Single swaps in a nanobody against a DUF1871 family protein

The target was a bacterial DUF1871 family protein: MPIPAKQIENVIHILTQWNPLGDKASTVHDLDNYKTEAIDILFHIDLGGPRNNPARVIQDVLNQAFDLELSIDDCLDAAGKIKNILN

The starting nanobody, numbered sequentially along its chain, was: QVQLVESGGGLVQPGGRLRLSCAASGFTSPILHMQWYRQSPGTERELVAAIYIRAGYTDYGDSVKGRFTISRDNAKTTVYLEMNSLKPEDTATYYCSARSKLTVYWGRGTQVTVSS

Predicted structure:
Amino acid sequence: MPIPAKQIENVIHILTQWNPLGDKASTVHDLDNYKTEAIDILFHIDLGGPRNNPARVIQDVLNQAFDLELSIDDCLDAAGKIKNILN
Amino acid sequence: QVQLVESGGGLVQPGGRLRLSCAASGFTSPILHMQWYRQSPGTERELVAAIYIRAGYTDYGDSVKGRFTISRDNAKTTVYLEMNSLKPEDTATYYCSARSKLTVYWGRGTQVTVSS
Repeated sequence: MPIPAKQIENVIHILTQWNPLGDKASTVHDLDNYKTEAIDILFHIDLGGPRNNPARVIQDVLNQAFDLELSIDDCLDAAGKIKNILN
Repeated sequence: QVQLVESGGGLVQPGGRLRLSCAASGFTSPILHMQWYRQSPGTERELVAAIYIRAGYTDYGDSVKGRFTISRDNAKTTVYLEMNSLKPEDTATYYCSARSKLTVYWGRGTQVTVSS
């Protein structure tokens, strides 16, 4: 299933500006501005179809990838921005 | 114990092909992406190819695009680098890397030499 490169770049930008790792971002040598997480988020949103919850996907991807404890509320702003990209 | 073991390197003539493998074992958390890097003496490591394991998304360095293909096995524990149309400038030690959570792991490398 092809993920458009432009969507990946846009989500990278959203995650980089948000920077959920904060100061810990500098300790992840292969972070590449959250590229892996952007790809995983877009992949799982696409799998969920029209009933997906983007905020839940963001929460699950980031918490699993980085051992974070983000709530759904923490992810709402990024979710809104990502939904706008997908329209 | 986490291990990445590269194999498949060797000596090949220009225009030839090789297939590199990187077998991952010992991971207790999911591997998020795997990459191939290469390095010639006196140079910095250069990204060759990446595969994002869950999505299957792939990306390539400009110098190998169209000639090299990264792929993974069904178990998602081994990645391959199919190298076609090899050139002398592809001569390098090739390293596999994998990221799991916050940590990047490296293999020991396998030598590829392209010479007439």

All structures here were predicted, and every outcome came from comparing modelled interfaces rather than from measurement.

The first mutant, D59Q in CDR2, was strongly disfavored by the calculation relative to the starting design, which remained the template, the best design so far. Binder D59 had formed a salt bridge with target K35, and with a neutral glutamine there the nanobody could not be placed reliably. The charge pair probably helped to fix its position.

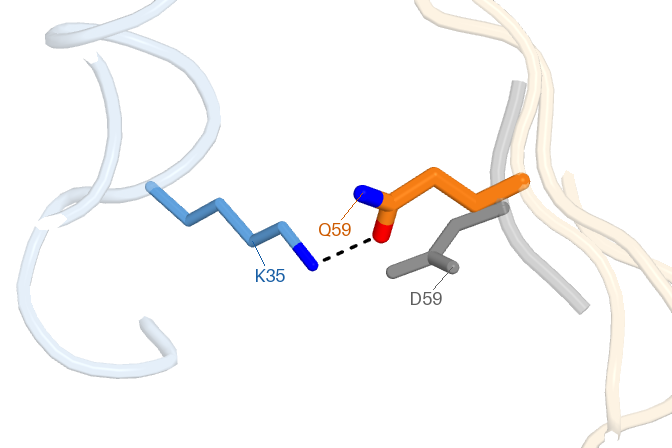
D59Q beside target K35, with the old side chain in gray, the new one in orange and target residues in blue. Here and below, any dashes link polar atoms that lie close in one sampled model; some don't hold up in repeat predictions, and the text doesn't count them.

R54L, also in CDR2, underperformed in silico. The arginine had made a salt bridge to target D40 and a hydrogen bond to target Q64, whereas leucine lay against target F43 and H44. The new packing apparently did not repay the loss of those polar interactions.

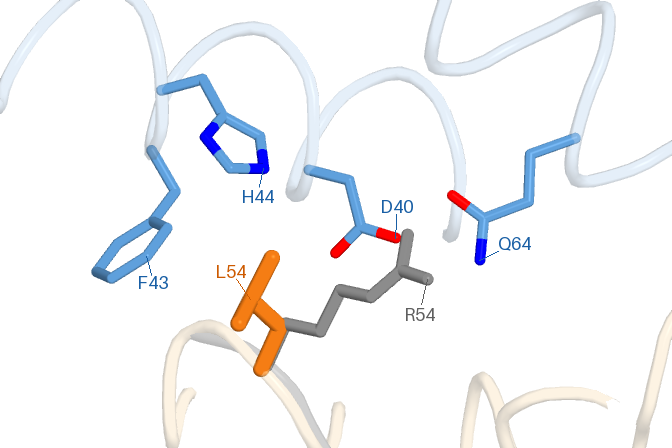
R54L with target D40, F43, H44 and Q64.

In CDR1, H33K was favored by the calculation and became the new template. Histidine had rested on target D30 and hydrogen-bonded to both it and target T36. Lysine exchanged these contacts for a salt bridge to D30, suggesting that a full positive charge suited this acidic loop better than a mostly neutral ring.

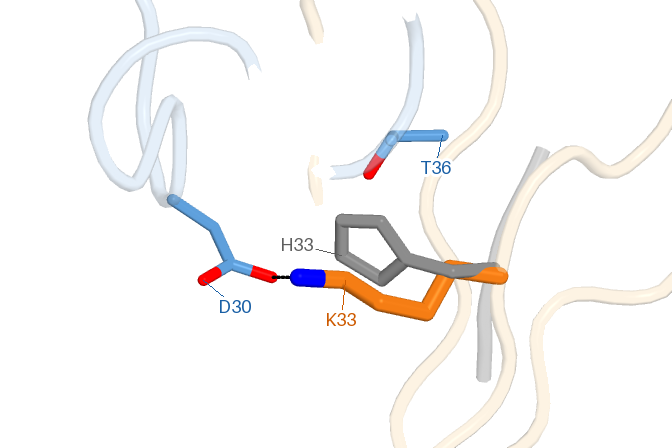
H33K next to target D30 and T36.

The CDR2 swap Y57M underperformed this template. Methionine touched the same target residues as tyrosine, I8 and I39, so the contacts alone did not explain the drop. A flat, rigid side chain may have covered these helical isoleucines better than a flexible one.

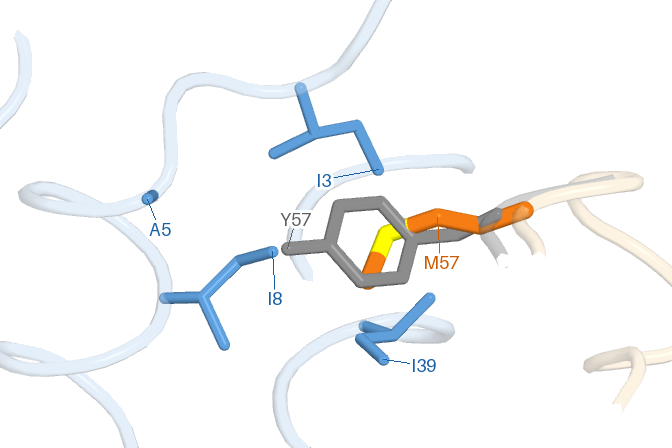
Y57M among target I3, A5, I8 and I39.

Nearby, A55E was heavily disfavored. Alanine had sat against target F43. Glutamate kept that contact and reached target I39, but brought its carboxylate close to target D40, while binder L32 lost touch with target A65. Charge repulsion probably added to the cost of fitting a larger residue here.

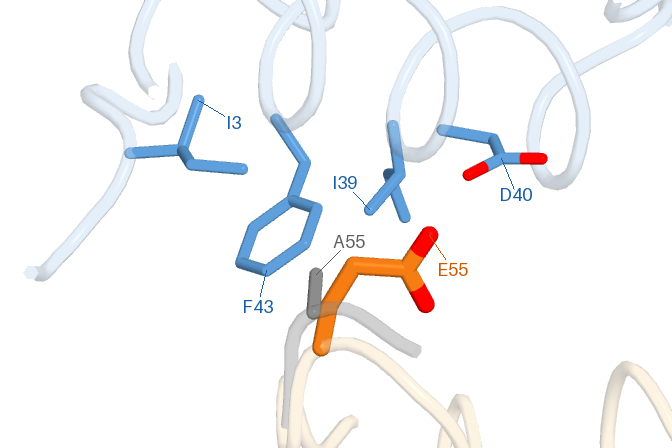
A55E with target I3, I39, D40 and F43.

In CDR3, the R99S mutant underperformed in silico. Arginine had formed a salt bridge with target E37, whereas serine, short and uncharged, made no lasting contact with the target. The loss of that bridge was the likeliest cause.

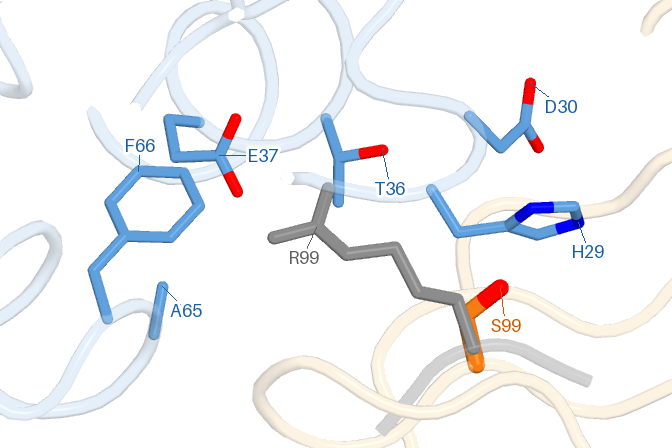
R99S and nearby target residues, including D30, T36 and E37.

The calculation strongly disfavored Y52E in CDR2. Tyrosine had lain across K35, T36 and I39 on a target helix. Glutamate retained only I39 and put a negative charge near target D40, so reduced packing and repulsion probably acted together. Contacts gained elsewhere, from binder P30, K33 and R54 to target Q64, the D30 backbone and H44 respectively, did not compensate.

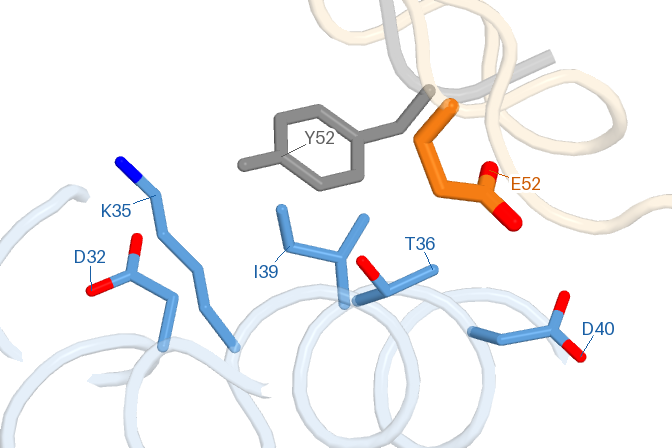
Y52E facing target D32, K35, T36, I39 and D40.

L32G in CDR1 outperformed the template in silico and was carried forward alongside H33K. Leucine had leaned on target A65, while glycine only grazed target T36. The larger changes were elsewhere: binder P30 met target Q64 and binder R99 settled against target V28 and D30, although binder K33 lost its bridge to D30 and binder R54 its hydrogen bond to Q64. Removing the side chain may have given the loops room or flexibility to seat themselves better.

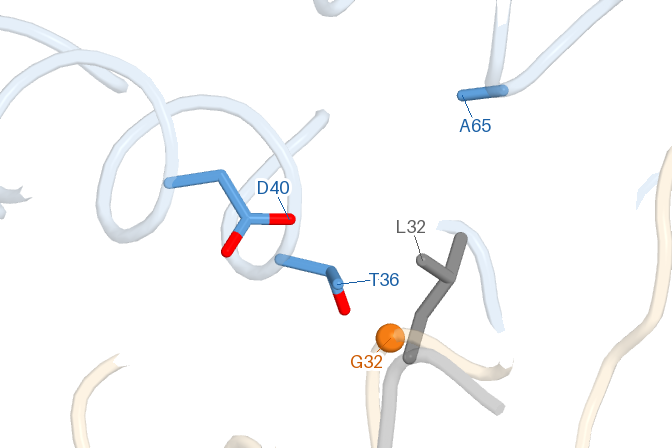
L32G with target T36, D40 and A65.

On this template, R99L in CDR3 was disfavored. The arginine now bridged to both D30 and E37 of the target, hydrogen-bonded to the D30 backbone and lay along V28 and D30. Leucine merely brushed target H29, D30 and T36. Binder K33 regained its bridge to D30, but binder V104 lost contact with that residue. Hydrophobic bulk seemed a poor substitute for arginine's charge and reach.

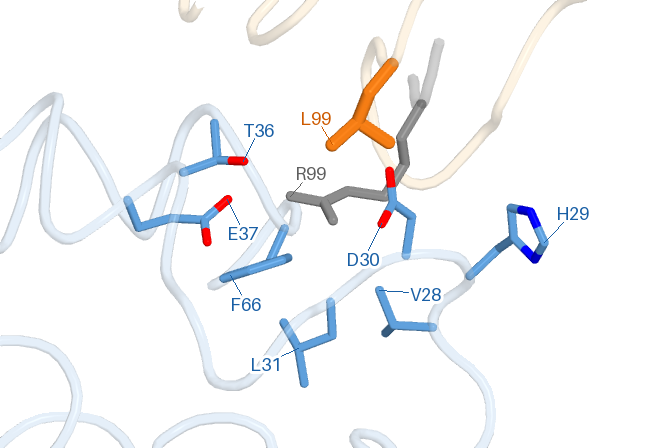
R99L amid target V28, H29, D30, L31, T36, E37 and F66.

The CDR2 mutant A55M underperformed in silico. Methionine kept alanine's contact with target F43 and extended to target I3 and I39, but over in CDR3, binder L102 came away from target V28. Even uncharged bulk may have shifted the nanobody enough to loosen another part of the interface.

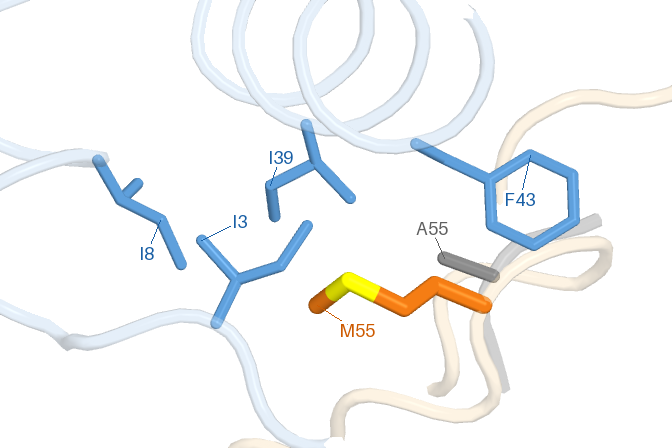
A55M near target I3, I8, I39 and F43.

Proline at the same site, A55P, was strongly disfavored by the calculation. It touched target F43 as alanine had, while binder R54 gained packing against target I39 and D40, and binder K33 a hydrogen bond to the target D30 backbone. These contacts did not account for the result. Proline restricts the backbone and lacks an amide hydrogen, either of which might have strained CDR2.

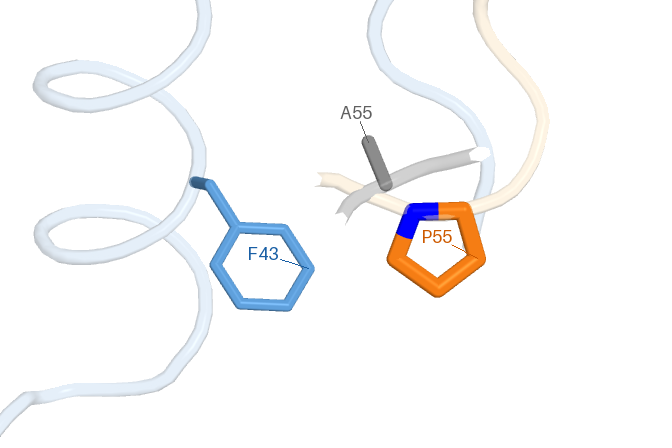
A55P beside target F43, with the old binder laid onto the new pose.

K33R in CDR1 came out about level with the template, and lysine was retained. The lysine had been only skimming target D30 and T36, whereas arginine made salt bridges to target D30 and D32 and a hydrogen bond to the D30 backbone. Why these brought no gain was unclear, though binder R99 already engaged D30, and exposed salt bridges often add little.

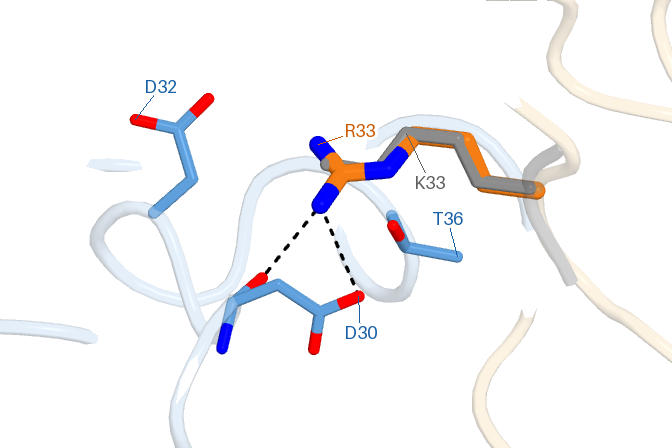
K33R with target D30, D32 and T36.

The Y52D swap in CDR2 underperformed by a wide margin. Where tyrosine had covered target K35, T36 and I39, aspartate left the complex without a dependable predicted arrangement. As with glutamate, a smaller, acidic side chain appeared unable to replace the broad ring on this helix.

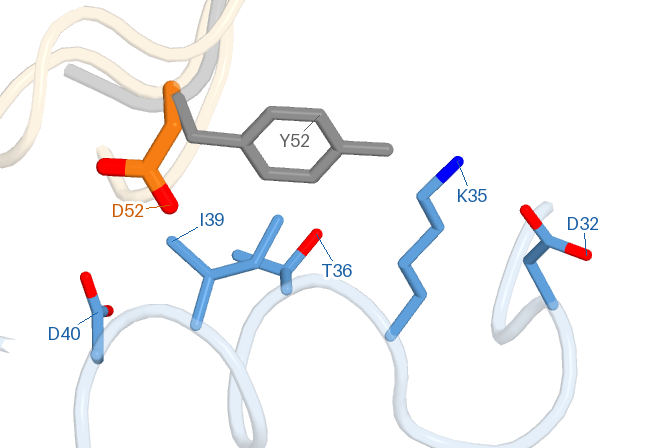
Y52D shown with target D32, K35, T36, I39 and D40.

V104P in CDR3 made essentially no difference to the calculation and was not kept. Valine had contacted target D30, and proline met the neighboring H29 instead. Binder K33 gained a salt bridge and a backbone hydrogen bond with D30, while binder R99 lost its packing against D30 and binder L102 its contact with target V28. The gains and losses plausibly cancelled.

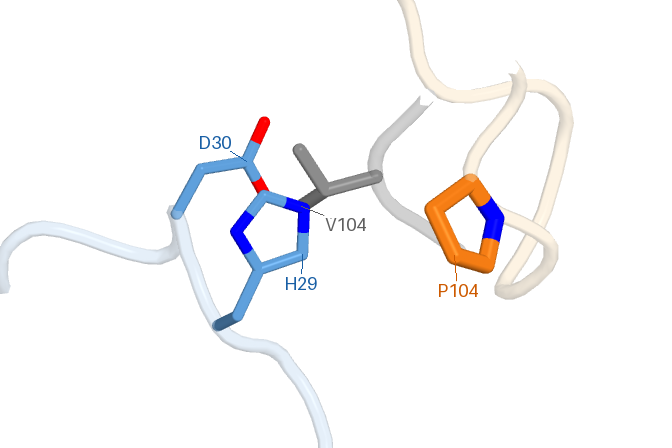
V104P alongside target H29 and D30.

Back in CDR2, A55I was heavily disfavored. Like methionine, isoleucine added target I3 and I39 to the F43 contact. However, binder Y57, K101 and L102 lost their packing against target I39, D67 and V28 respectively, and binder D59 came near the like-charged target D32. A new hydrogen bond from binder K33 to the target D30 backbone did not offset this. The branched side chain seemed to gain local contact at the expense of the wider fit.

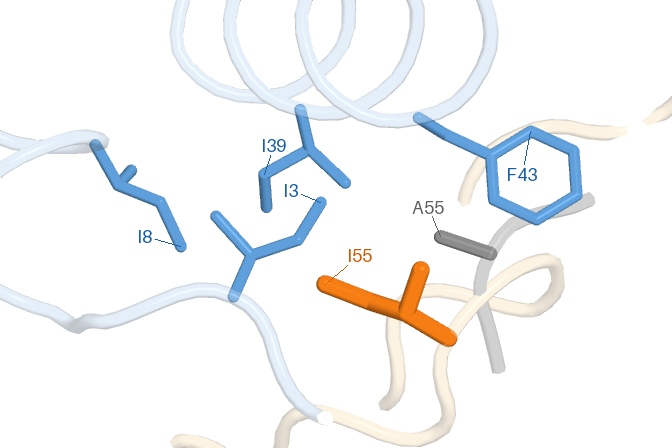
A55I among target I3, I8, I39 and F43.

The Y57F mutant in CDR2 underperformed in silico. Phenylalanine preserved the contacts with target I8 and I39, although binder R99 and V104 no longer nestled against target D30. Since methionine had also fallen short, tyrosine's hydroxyl may have mattered, but no hydrogen bond from it to the target was evident to confirm this.

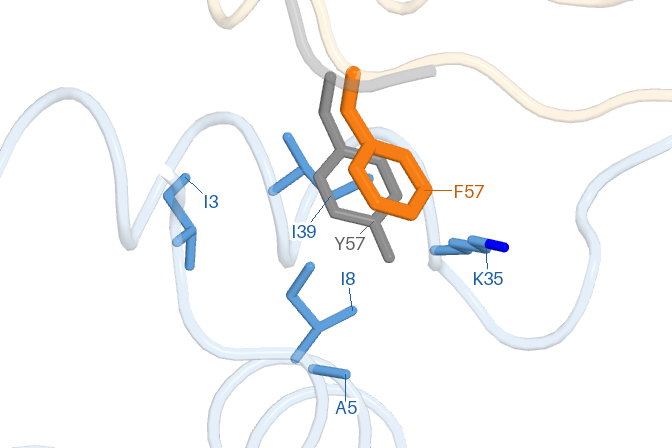
Y57F with target I3, A5, I8, K35 and I39.

R99Q in CDR3 was strongly disfavored by the calculation. In place of arginine's bridges to target D30 and E37, glutamine made only glancing contact with target H29, D30 and T36. Binder Q35 lost its hydrogen bond to D30 and binder V104 its packing there, though binder K33 recovered its bridge. Polarity without charge was apparently not enough.

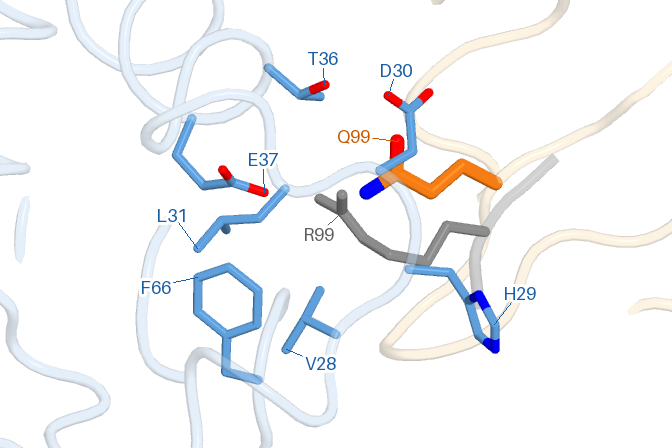
R99Q and surrounding target residues, including H29, D30, T36 and E37.

R99W, at the same position, greatly underperformed the template. Arginine had tied the target's D30 loop to helical E37, and with tryptophan no trustworthy placement of the nanobody emerged. A bulky, neutral ring presumably could not reproduce that charged network.

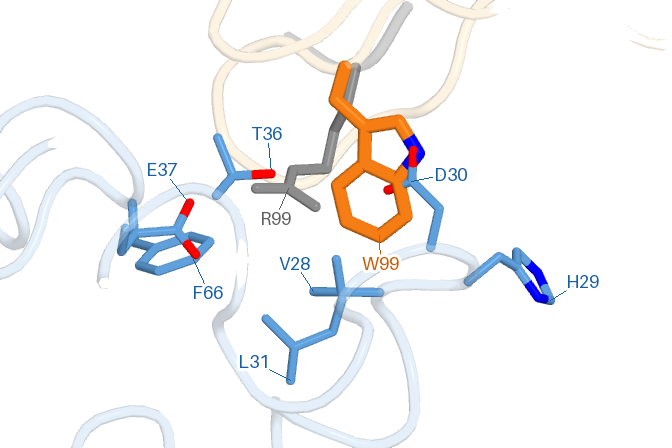
R99W laid onto the earlier design's pose, with target residues including V28, D30, E37 and F66.

The best design overall carried H33K and L32G. It far outperformed the starting nanobody in silico, and its interface was predicted with confidence. Its sequence was: QVQLVESGGGLVQPGGRLRLSCAASGFTSPIGKMQWYRQSPGTERELVAAIYIRAGYTDYGDSVKGRFTISRDNAKTTVYLEMNSLKPEDTATYYCSARSKLTVYWGRGTQVTVSS

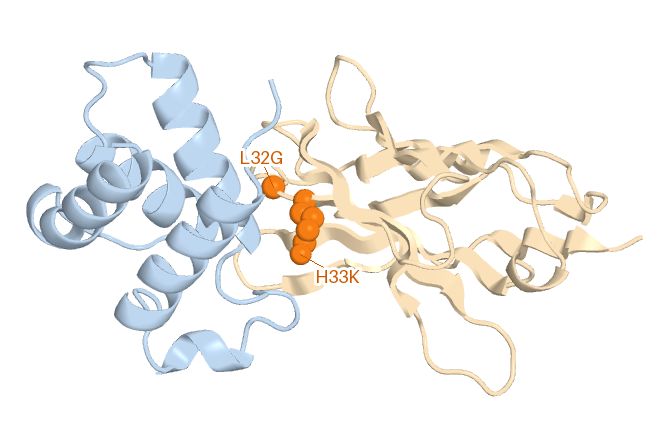
The whole final complex, with the target in pale blue, the binder in pale orange and the side chains that differ from the start as orange spheres.

Taken together, the predictions favored a binder that matched the target's charges around a closely fitted hydrophobic patch. Binder R99 paired with target D30 and E37 and outperformed every replacement tried, while binder R54 paired with target D40 and binder D59 with target K35. Tyrosine was preferred at binder position 52, over target K35, T36 and I39, and at 57, over target I8 and I39. Position 55 did best with a small alanine against target F43. Binder K101 met target D67 and binder L102 met target V28 and F66, though neither was varied.

In CDR1, the calculation favored glycine at 32 and a positive residue at 33, where lysine and arginine did about equally well. The changes to avoid, by these predictions, were acidic side chains near target D40, bulk or proline at 55, replacing either tyrosine, and removing the charge at 54, 59 or 99. Extra contacts at a swapped residue were no guarantee of better predicted binding.